Substitutions in a minibinder designed against a DUF3598 domain-containing protein

The target was a DUF3598 domain-containing protein from Pseudomonadota, possibly a single domain of it: MNPIKQFMPALLRHNGIWEGIYHLVDAEGKTLDRHHSCIEVRFPESGSYHYTQKNYFWWGDGRDTHGEYPGVCRDGVLYWDNELIRGKAWSVDELSTVLTWQRHDTPDAYLYELIVINQTNDQRSRTWHWFRDGVIYQRTLIEESKISD

The starting design was a 69-residue minibinder: DEEDPNETPEEKRMRRFLRKARARYLRYLLRENGYTGELESMSLEELQALYKEVTGVSISDDSTVKAYP

The predicted pose of the binder on its target:
């Protein structure tokens, strides 16, 4: 039984395969990096994970990478805890989700993320604010369209 | 993409989706770099080769982000 259906139903809007561009900028807005992404989001009906996310990144020059980020919903909050990241997400309203998360290899930095999806569930924006020592030093700007359920 | 082991049907479908998405991304990059010719009939590999030709191999060397969520 997946508790997201009852306690975080707004997240169900995000089901599907998303295509987008990650645009990393410094504090002055200068582009530091840009790459393509495809992200598959699912909500398993059974098992120990209530949320799964498979990311596929590609820089166009042949470099690619991928990753998986399963999550657990507990008390209306979605959690990630693995060897690479620790974080959580909660719904602000039916269209908006906030996350805070950290990388284990950068313990003095953390990320604050906002996700906003549109009414028809086929476009969303995500913004990461990168903090180190209490100071924002870069942002990741992401625009995504749903290409498949 | 010719180096696949024995892919499952689901892995093959994802690879096909990724190839289409990446071709769209390269067409976008080529347009952004001023290319005006026909792109829609080109394979992913042809688009990659054209991109290197048009841009002179202007590849970012910033190694910053892994596939983090």
């Amino acid at each position: 039984m997946n508790p997201i259906k009852q306690f975080m139903p707004a997240l169900l809007r995000h089901n599907g395969i998303w295509e987008g561009i990650y645009h990393l900028v410094d504090a002055e807005g200068k582009t530091l990096d840009r790459h393509h992404s495809c992200i598959e989001v699912r909500f398993p009906e059974s098992g120990s994970y209530h949320y799964t996310q498979k990311n596929y990144f590609w820089w166009g020059d042949g470099r690619d990478t991928h990753g998986e980020y399963p999550g657990v919903c507990r008390d209306g909050v979605l959690y990630w805890d693995n060897e690479l990241i620790r974080g959580k997400a909660w719904s602000v309203d039916e269209l908006s989700t906030v996350l805070t998360w950290q990388r284990h290899d950068t313990p003095d930095a953390y990320l604050y993320e906002l996700i906003v999806i549109n009414q028809t569930n086929d476009q969303r924006s995500r913004t990461w604010h990168w903090f180190r020592d209490g100071v924002i030093y870069q942002r990741t700007l992401i625009e995504e369209s749903k290409i498949s359920d | 993409d010719e180096e696949d082991p024995n892919e499952t049907p689901e892995e093959k479908r994802m690879r096909r989706f990724l190839r289409k998405a990446r071709a769209r991304y390269l067409r976008y990059l080529l347009r952004e770099n001023g290319y005006t010719g026909e792109l829609e009939s080109m394979s992913l590999e042809e688009l990659q080769a054209l991109y290197k030709e048009v841009t002179g191999v202007s590849i970012s060397d910033d190694s910053t982000v892994k596939a983090y969520p």

The site lay mostly on the target's strands. It included aromatic residues (Y56, F57, W58, W59, Y69), aliphatic ones (I17, I147), C38, and polar or charged ones (E19, K54, D64, H66). All structures and effects came from a prediction model, with no laboratory measurement. Each mutant was compared with the baseline, the best design up to that point. The first baseline was the starting design, which the model could not place reliably on the target.

1. Y68L replaced a tyrosine in a binder loop, which had no assignable contacts at this stage. The substitution was predicted to be neutral and was not kept. The mutant could not be placed reliably either, so the comparison said little about what this position needs.

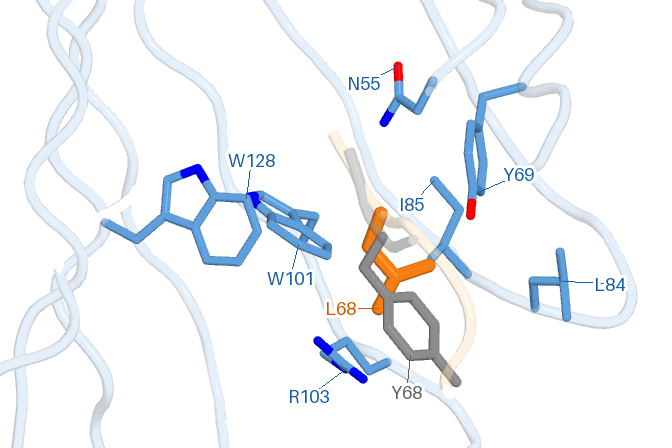
Y68L near target N55, Y69, W101 and W128, with the old side chain in gray, the new one in orange and target residues in blue. These views use one predicted model apiece and draw its polar contacts as dashes; the description keeps to bonds found in a majority of the models.

2. V65A shortened a valine in the same loop, again with no known partners on the target. Predicted binding was essentially unchanged, and valine stayed. The position of the binder remained uncertain.

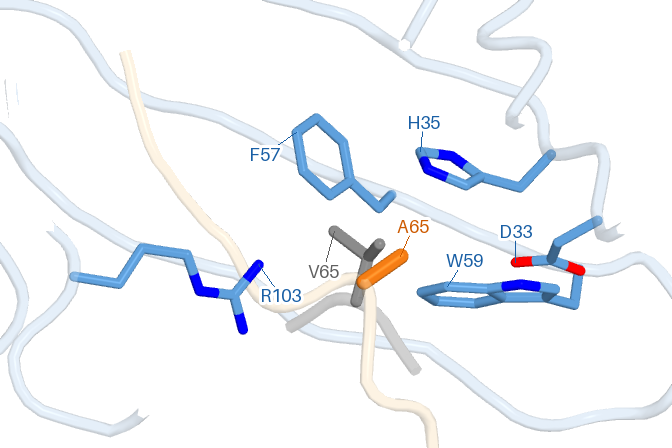
V65A with target H35, F57 and W59.

3. A67P put proline in place of a loop alanine whose contacts were likewise undefined. It was predicted to improve binding and became the baseline. The binder now had a credible pose, with P67 against target H66, G67 and L84. Proline restricts the backbone, so it may have held the loop in a shape that suited this surface, while its ring supplied nonpolar contact.

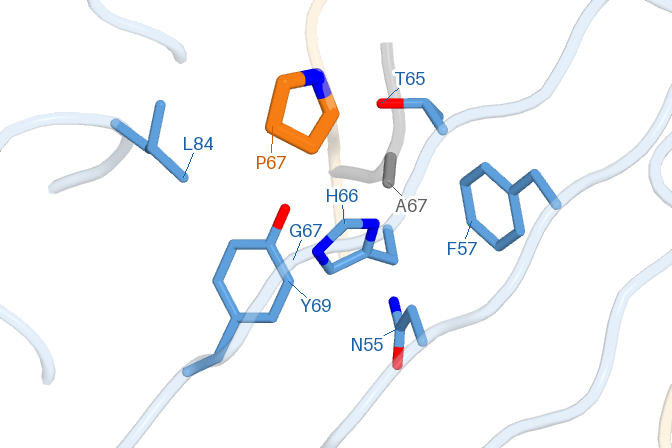
A67P with target H66, G67 and L84.

4. Y25M changed a tyrosine in the binder's first helix that lay against target I21, H35, H36 and W58. The result was a predicted gain, and it was carried forward. The pose shifted, and M25 settled on target Y56 and W58. Binder M14 moved from target Y56 to K54 and E68, binder F17 left target I17 and I147, and binder R13 came near the like-charged target K54. Slender, flexible methionine probably let the helix seat better on the aromatic pair, although the shift made a single cause hard to identify.

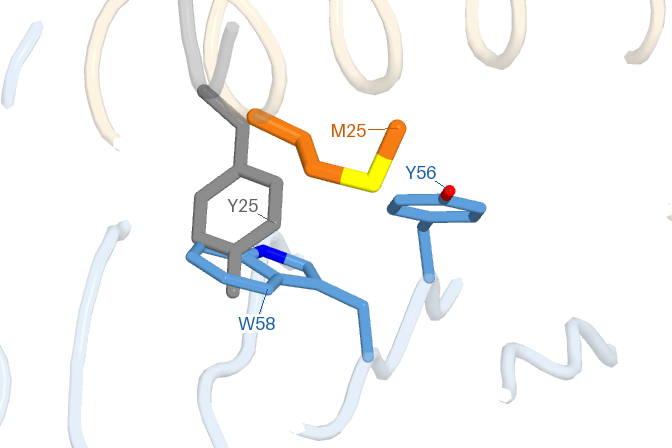
Y25M with target Y56 and W58, the old binder laid onto the new pose.

5. V65I enlarged the loop valine, which by now touched target W59 and made a backbone hydrogen bond to target T65. The substitution was predicted to be beneficial and was kept. I65 still met W59, but the bond to T65 was absent from this model, as was one from binder S63 to the target D64 backbone. Binder R22 gained a salt bridge with target D64, and binder L29 reached target G60. The extra carbon may have covered the tryptophan better, though the adjustments elsewhere could also have contributed.

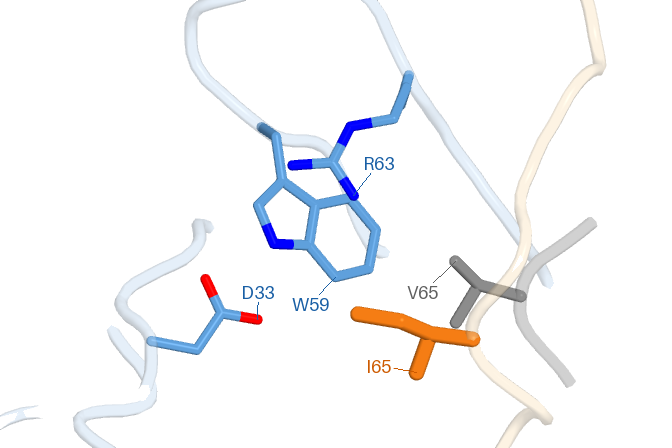
V65I with target D33, W59 and R63.

6. A21L lengthened a helix alanine that faced target C38 and Y56. A large predicted loss followed, and alanine was retained. The model could no longer place the binder with confidence. The helix probably approached the target so closely here that there was room for little more than a methyl group.

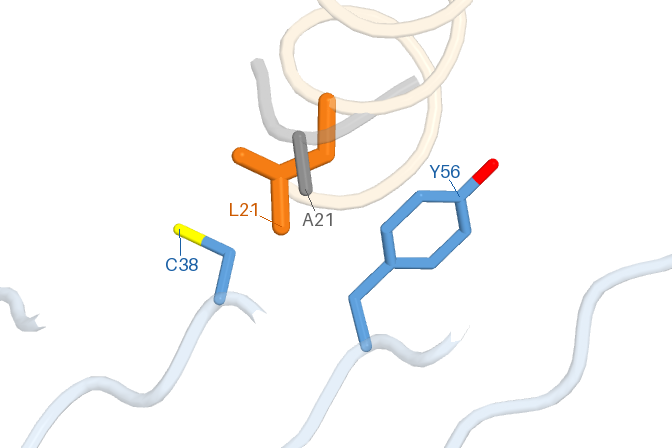
A21L with target C38 and Y56.

7. K20F replaced a helix lysine that had no consistent contact with the target. It was predicted to boost binding, and the mutant became the baseline. F20 lay against target I17, C38 and I147. Binder R24 gained contact with target E19 and binder S63 recovered its bond to the target D64 backbone, while binder L29 left target G60. The ring appeared to cover a hydrophobic patch that the charged lysine had left unused.

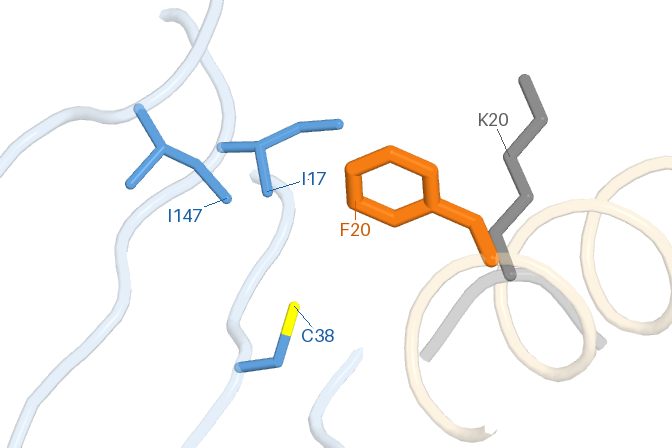
K20F with target I17, C38 and I147.

8. I59Y exchanged a loop isoleucine that touched target G62. The predicted effect was neutral, so the baseline stood. Y59 instead rested on target D64 and formed a hydrogen bond with it. Such a bond must compete with water, which may explain why it brought no net benefit.

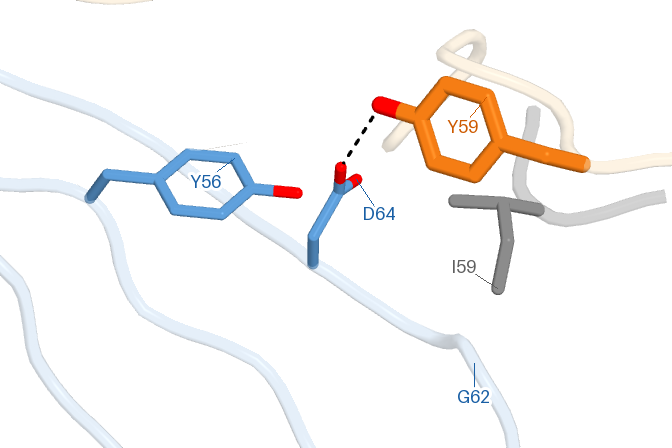
I59Y with target Y56, G62 and D64.

9. K66Q removed the charge from a loop lysine that lay against target D105. No clear change in binding was predicted, and the mutant was set aside. Q66 touched target F57 and T65, and its backbone formed hydrogen bonds with target H66 and Y69. Binder S63 and T64 also bonded to target H66. However, S63 lost its bond to target D64, and binder I65 came away from target W59 and R63. The loop seemed to have traded one set of contacts for another of similar value.

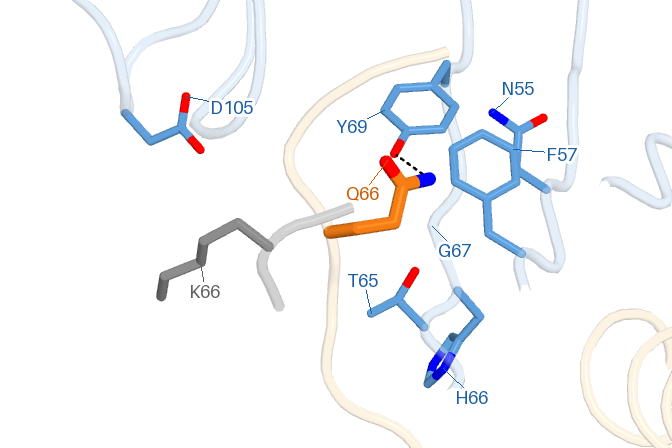
K66Q with target F57, T65, H66, Y69 and D105.

10. A21L was tested again, now on the baseline containing F20, where the alanine still faced target C38 and Y56. It was predicted to impair binding severely and was dropped. This time a pose survived and L21 touched the same residues. Binder L29 regained target G60, but binder F17, one helical turn from the leucine, lost target C38, I39 and N55. The larger side chain probably propped the helix away from the strands at its neighbor's expense.

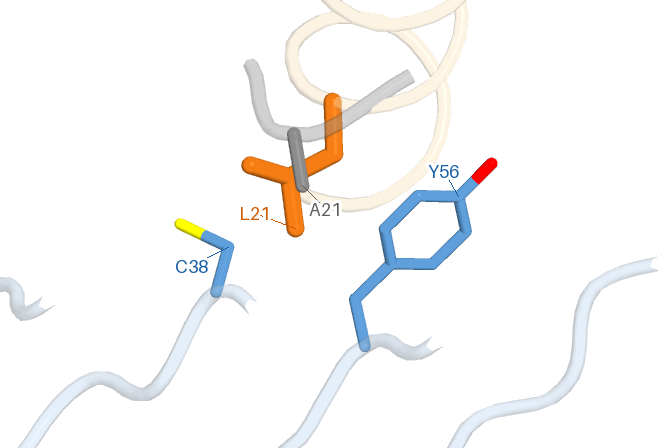
A21L in the F20 background, with target C38 and Y56.

11. R24V replaced a helix arginine that touched target E19 and I147 and formed a salt bridge with E19. Predicted binding stayed about level, and arginine remained. V24 kept only the contact with E19, and binder I59 left target G62. The salt bridge therefore appeared to contribute little, as is common for ion pairs exposed to water.

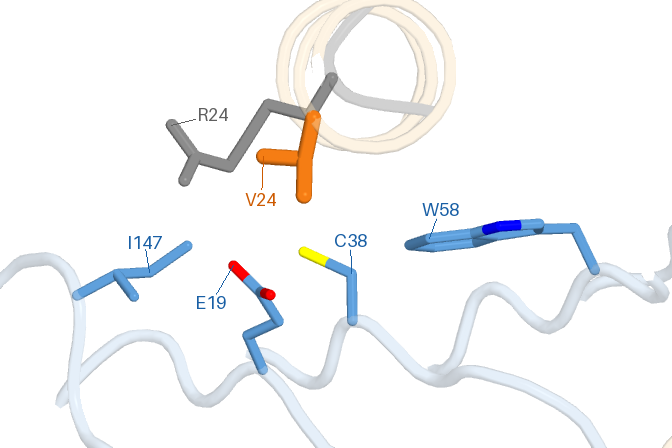
R24V with target E19, C38, W58 and I147.

12. M25I placed a branched side chain where the helix methionine met target Y56 and W58. It was predicted to be strongly deleterious and was not adopted. I25 kept both partners and added target H36. The binder loop also rearranged: I59 reached target D64, S60 formed backbone hydrogen bonds with target G62 and D64, and S63 lost its bond to D64. These contacts did not explain the loss. Isoleucine branches next to the backbone and is less helix-friendly, so it may, like the bulky tyrosine, have fitted less well than methionine.

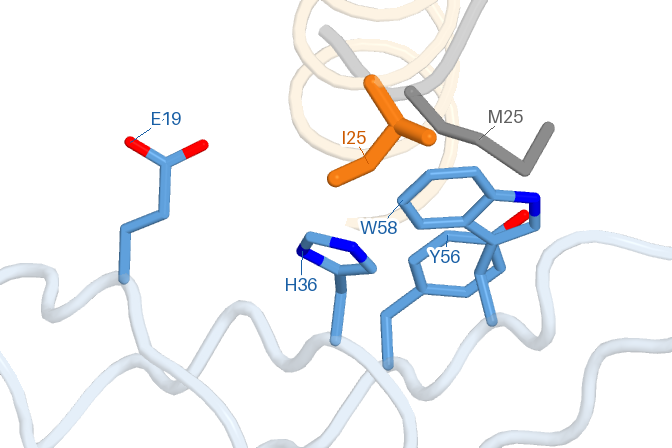
M25I with target E19, H36, Y56 and W58.

13. R13M + A21V + I65L altered the binder's helix and loop together. R13 had only grazed target K54, and A21 had faced target C38 and Y56. I65 had touched target W59, R63 and T65, with a backbone hydrogen bond to T65. The combination was predicted to diminish binding sharply, and none of it was kept. Each new residue retained its predecessor's contacts, while L65 added target D64 and binder M14 reached target H66. However, binder F17 lost target C38 and I39, and binder L18 lost target Y56. The resemblance to A21L made V21 the likeliest cause, but no mutant isolated it.

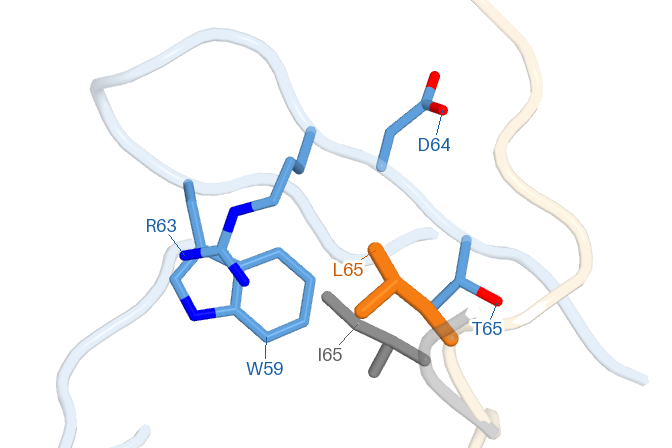
I65L, from the triple mutant, with target W59, R63, D64 and T65.

14. R22L changed a helix arginine that, in this baseline, lay against target Y56. The outcome was a predicted loss, so arginine was retained. L22 still touched Y56, and the only contact lost was between binder I59 and target G62, which had also disappeared in the neutral R24V mutant. The contacts thus gave no clear explanation. Arginine's length and charge may have suited a position near the acidic target D64, its salt-bridge partner in an earlier model.

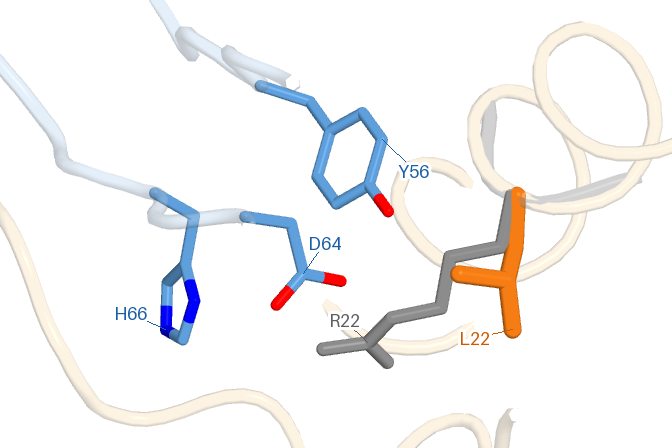
R22L with target Y56, D64 and H66.

15. L18S put a small polar residue in place of a helix leucine that rested on target Y56 and H66. Predicted binding fell steeply, and leucine stayed. S18 made no lasting contact with the target. Binder R22 also lost target Y56, and binder R24 lost its close packing with target E19. Leucine probably anchored the helix by covering the rings of Y56 and H66, which serine was too short and polar to do.

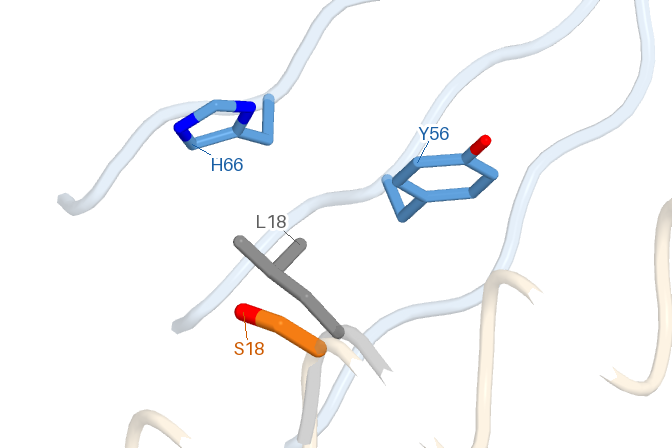
L18S with target Y56 and H66.

16. R24F + I59Y + K66Q combined a helix substitution with two loop substitutions tested earlier. Binder R24 had touched target E19 and I147, with a salt bridge to E19, while I59 had touched target G62 and K66 had touched target D105. The mutant was predicted to improve binding and became the baseline. F24 lay against target E19, W58 and I147. Y59 spread over target W58, G62, R63 and D64 and formed a hydrogen bond to the target W59 backbone. Q66 only brushed target L84 and R103, and binder M14 gained target H66. The two new rings may have cooperated around W58. I59Y and K66Q had each been predicted neutral, but R24F was never tested alone, so the gain could not be assigned to any one substitution.

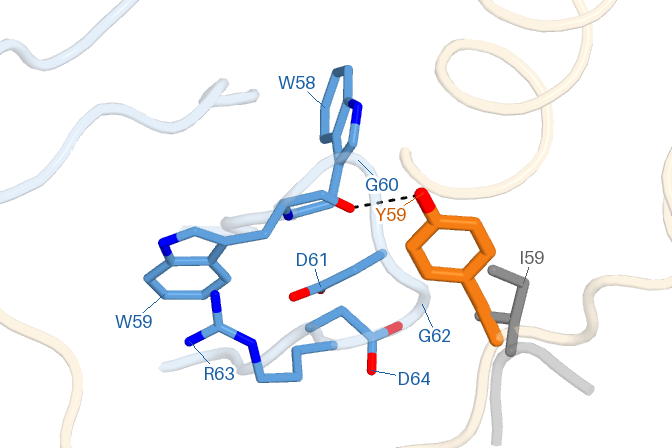
I59Y, from the triple mutant, with target W58, W59, G62, R63 and D64.

That mutant was the best design overall, with a confidently modelled interface and predicted binding far better than that of the start. It carried K20F + R24F + Y25M + I59Y + V65I + K66Q + A67P: DEEDPNETPEEKRMRRFLRFARAFMLRYLLRENGYTGELESMSLEELQALYKEVTGVSYSDDSTIQPYP

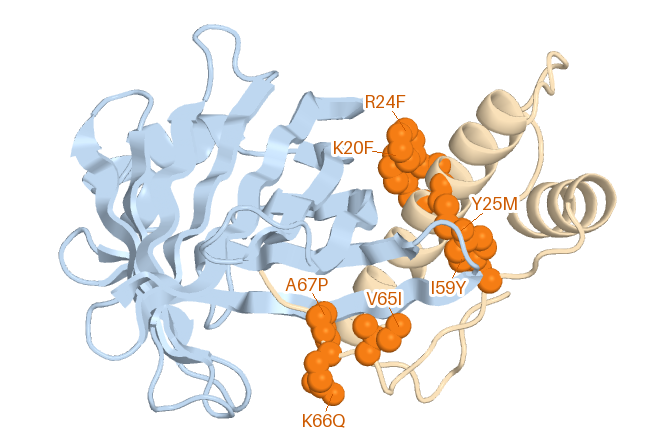
The final complex, with the target in pale blue, the binder in pale orange and side chains that differ from the start as orange spheres.

Overall, the predictions favored a helix with a largely hydrophobic face laid across target C38, Y56 and W58. On the binder, they favored a leucine-sized nonpolar residue at 18, an aromatic ring at 20 for target I17 and I147, and alanine at 21. Flexible methionine was preferred at 25, and arginine over leucine at 22. Binder F17, never substituted, spanned target C38 to E40 and K54 to Y56. Rings at binder 24 and 59 both met target W58, though they were favored only as part of a combination.

In the binder's loop, the predictions favored isoleucine at 65 against target W59, and proline at 67 against target H66 and G67. Binder Y68 lay among target Y22, H35, F57 and W128, and binder P69 against target Y69 and W101, with both making backbone hydrogen bonds to the target. Neither was varied once a reliable pose existed. The changes to avoid were added bulk at 21, a small polar residue at 18, isoleucine or a return to tyrosine at 25, and leucine at 22. New hydrogen bonds or additional contacts did not by themselves ensure a predicted gain.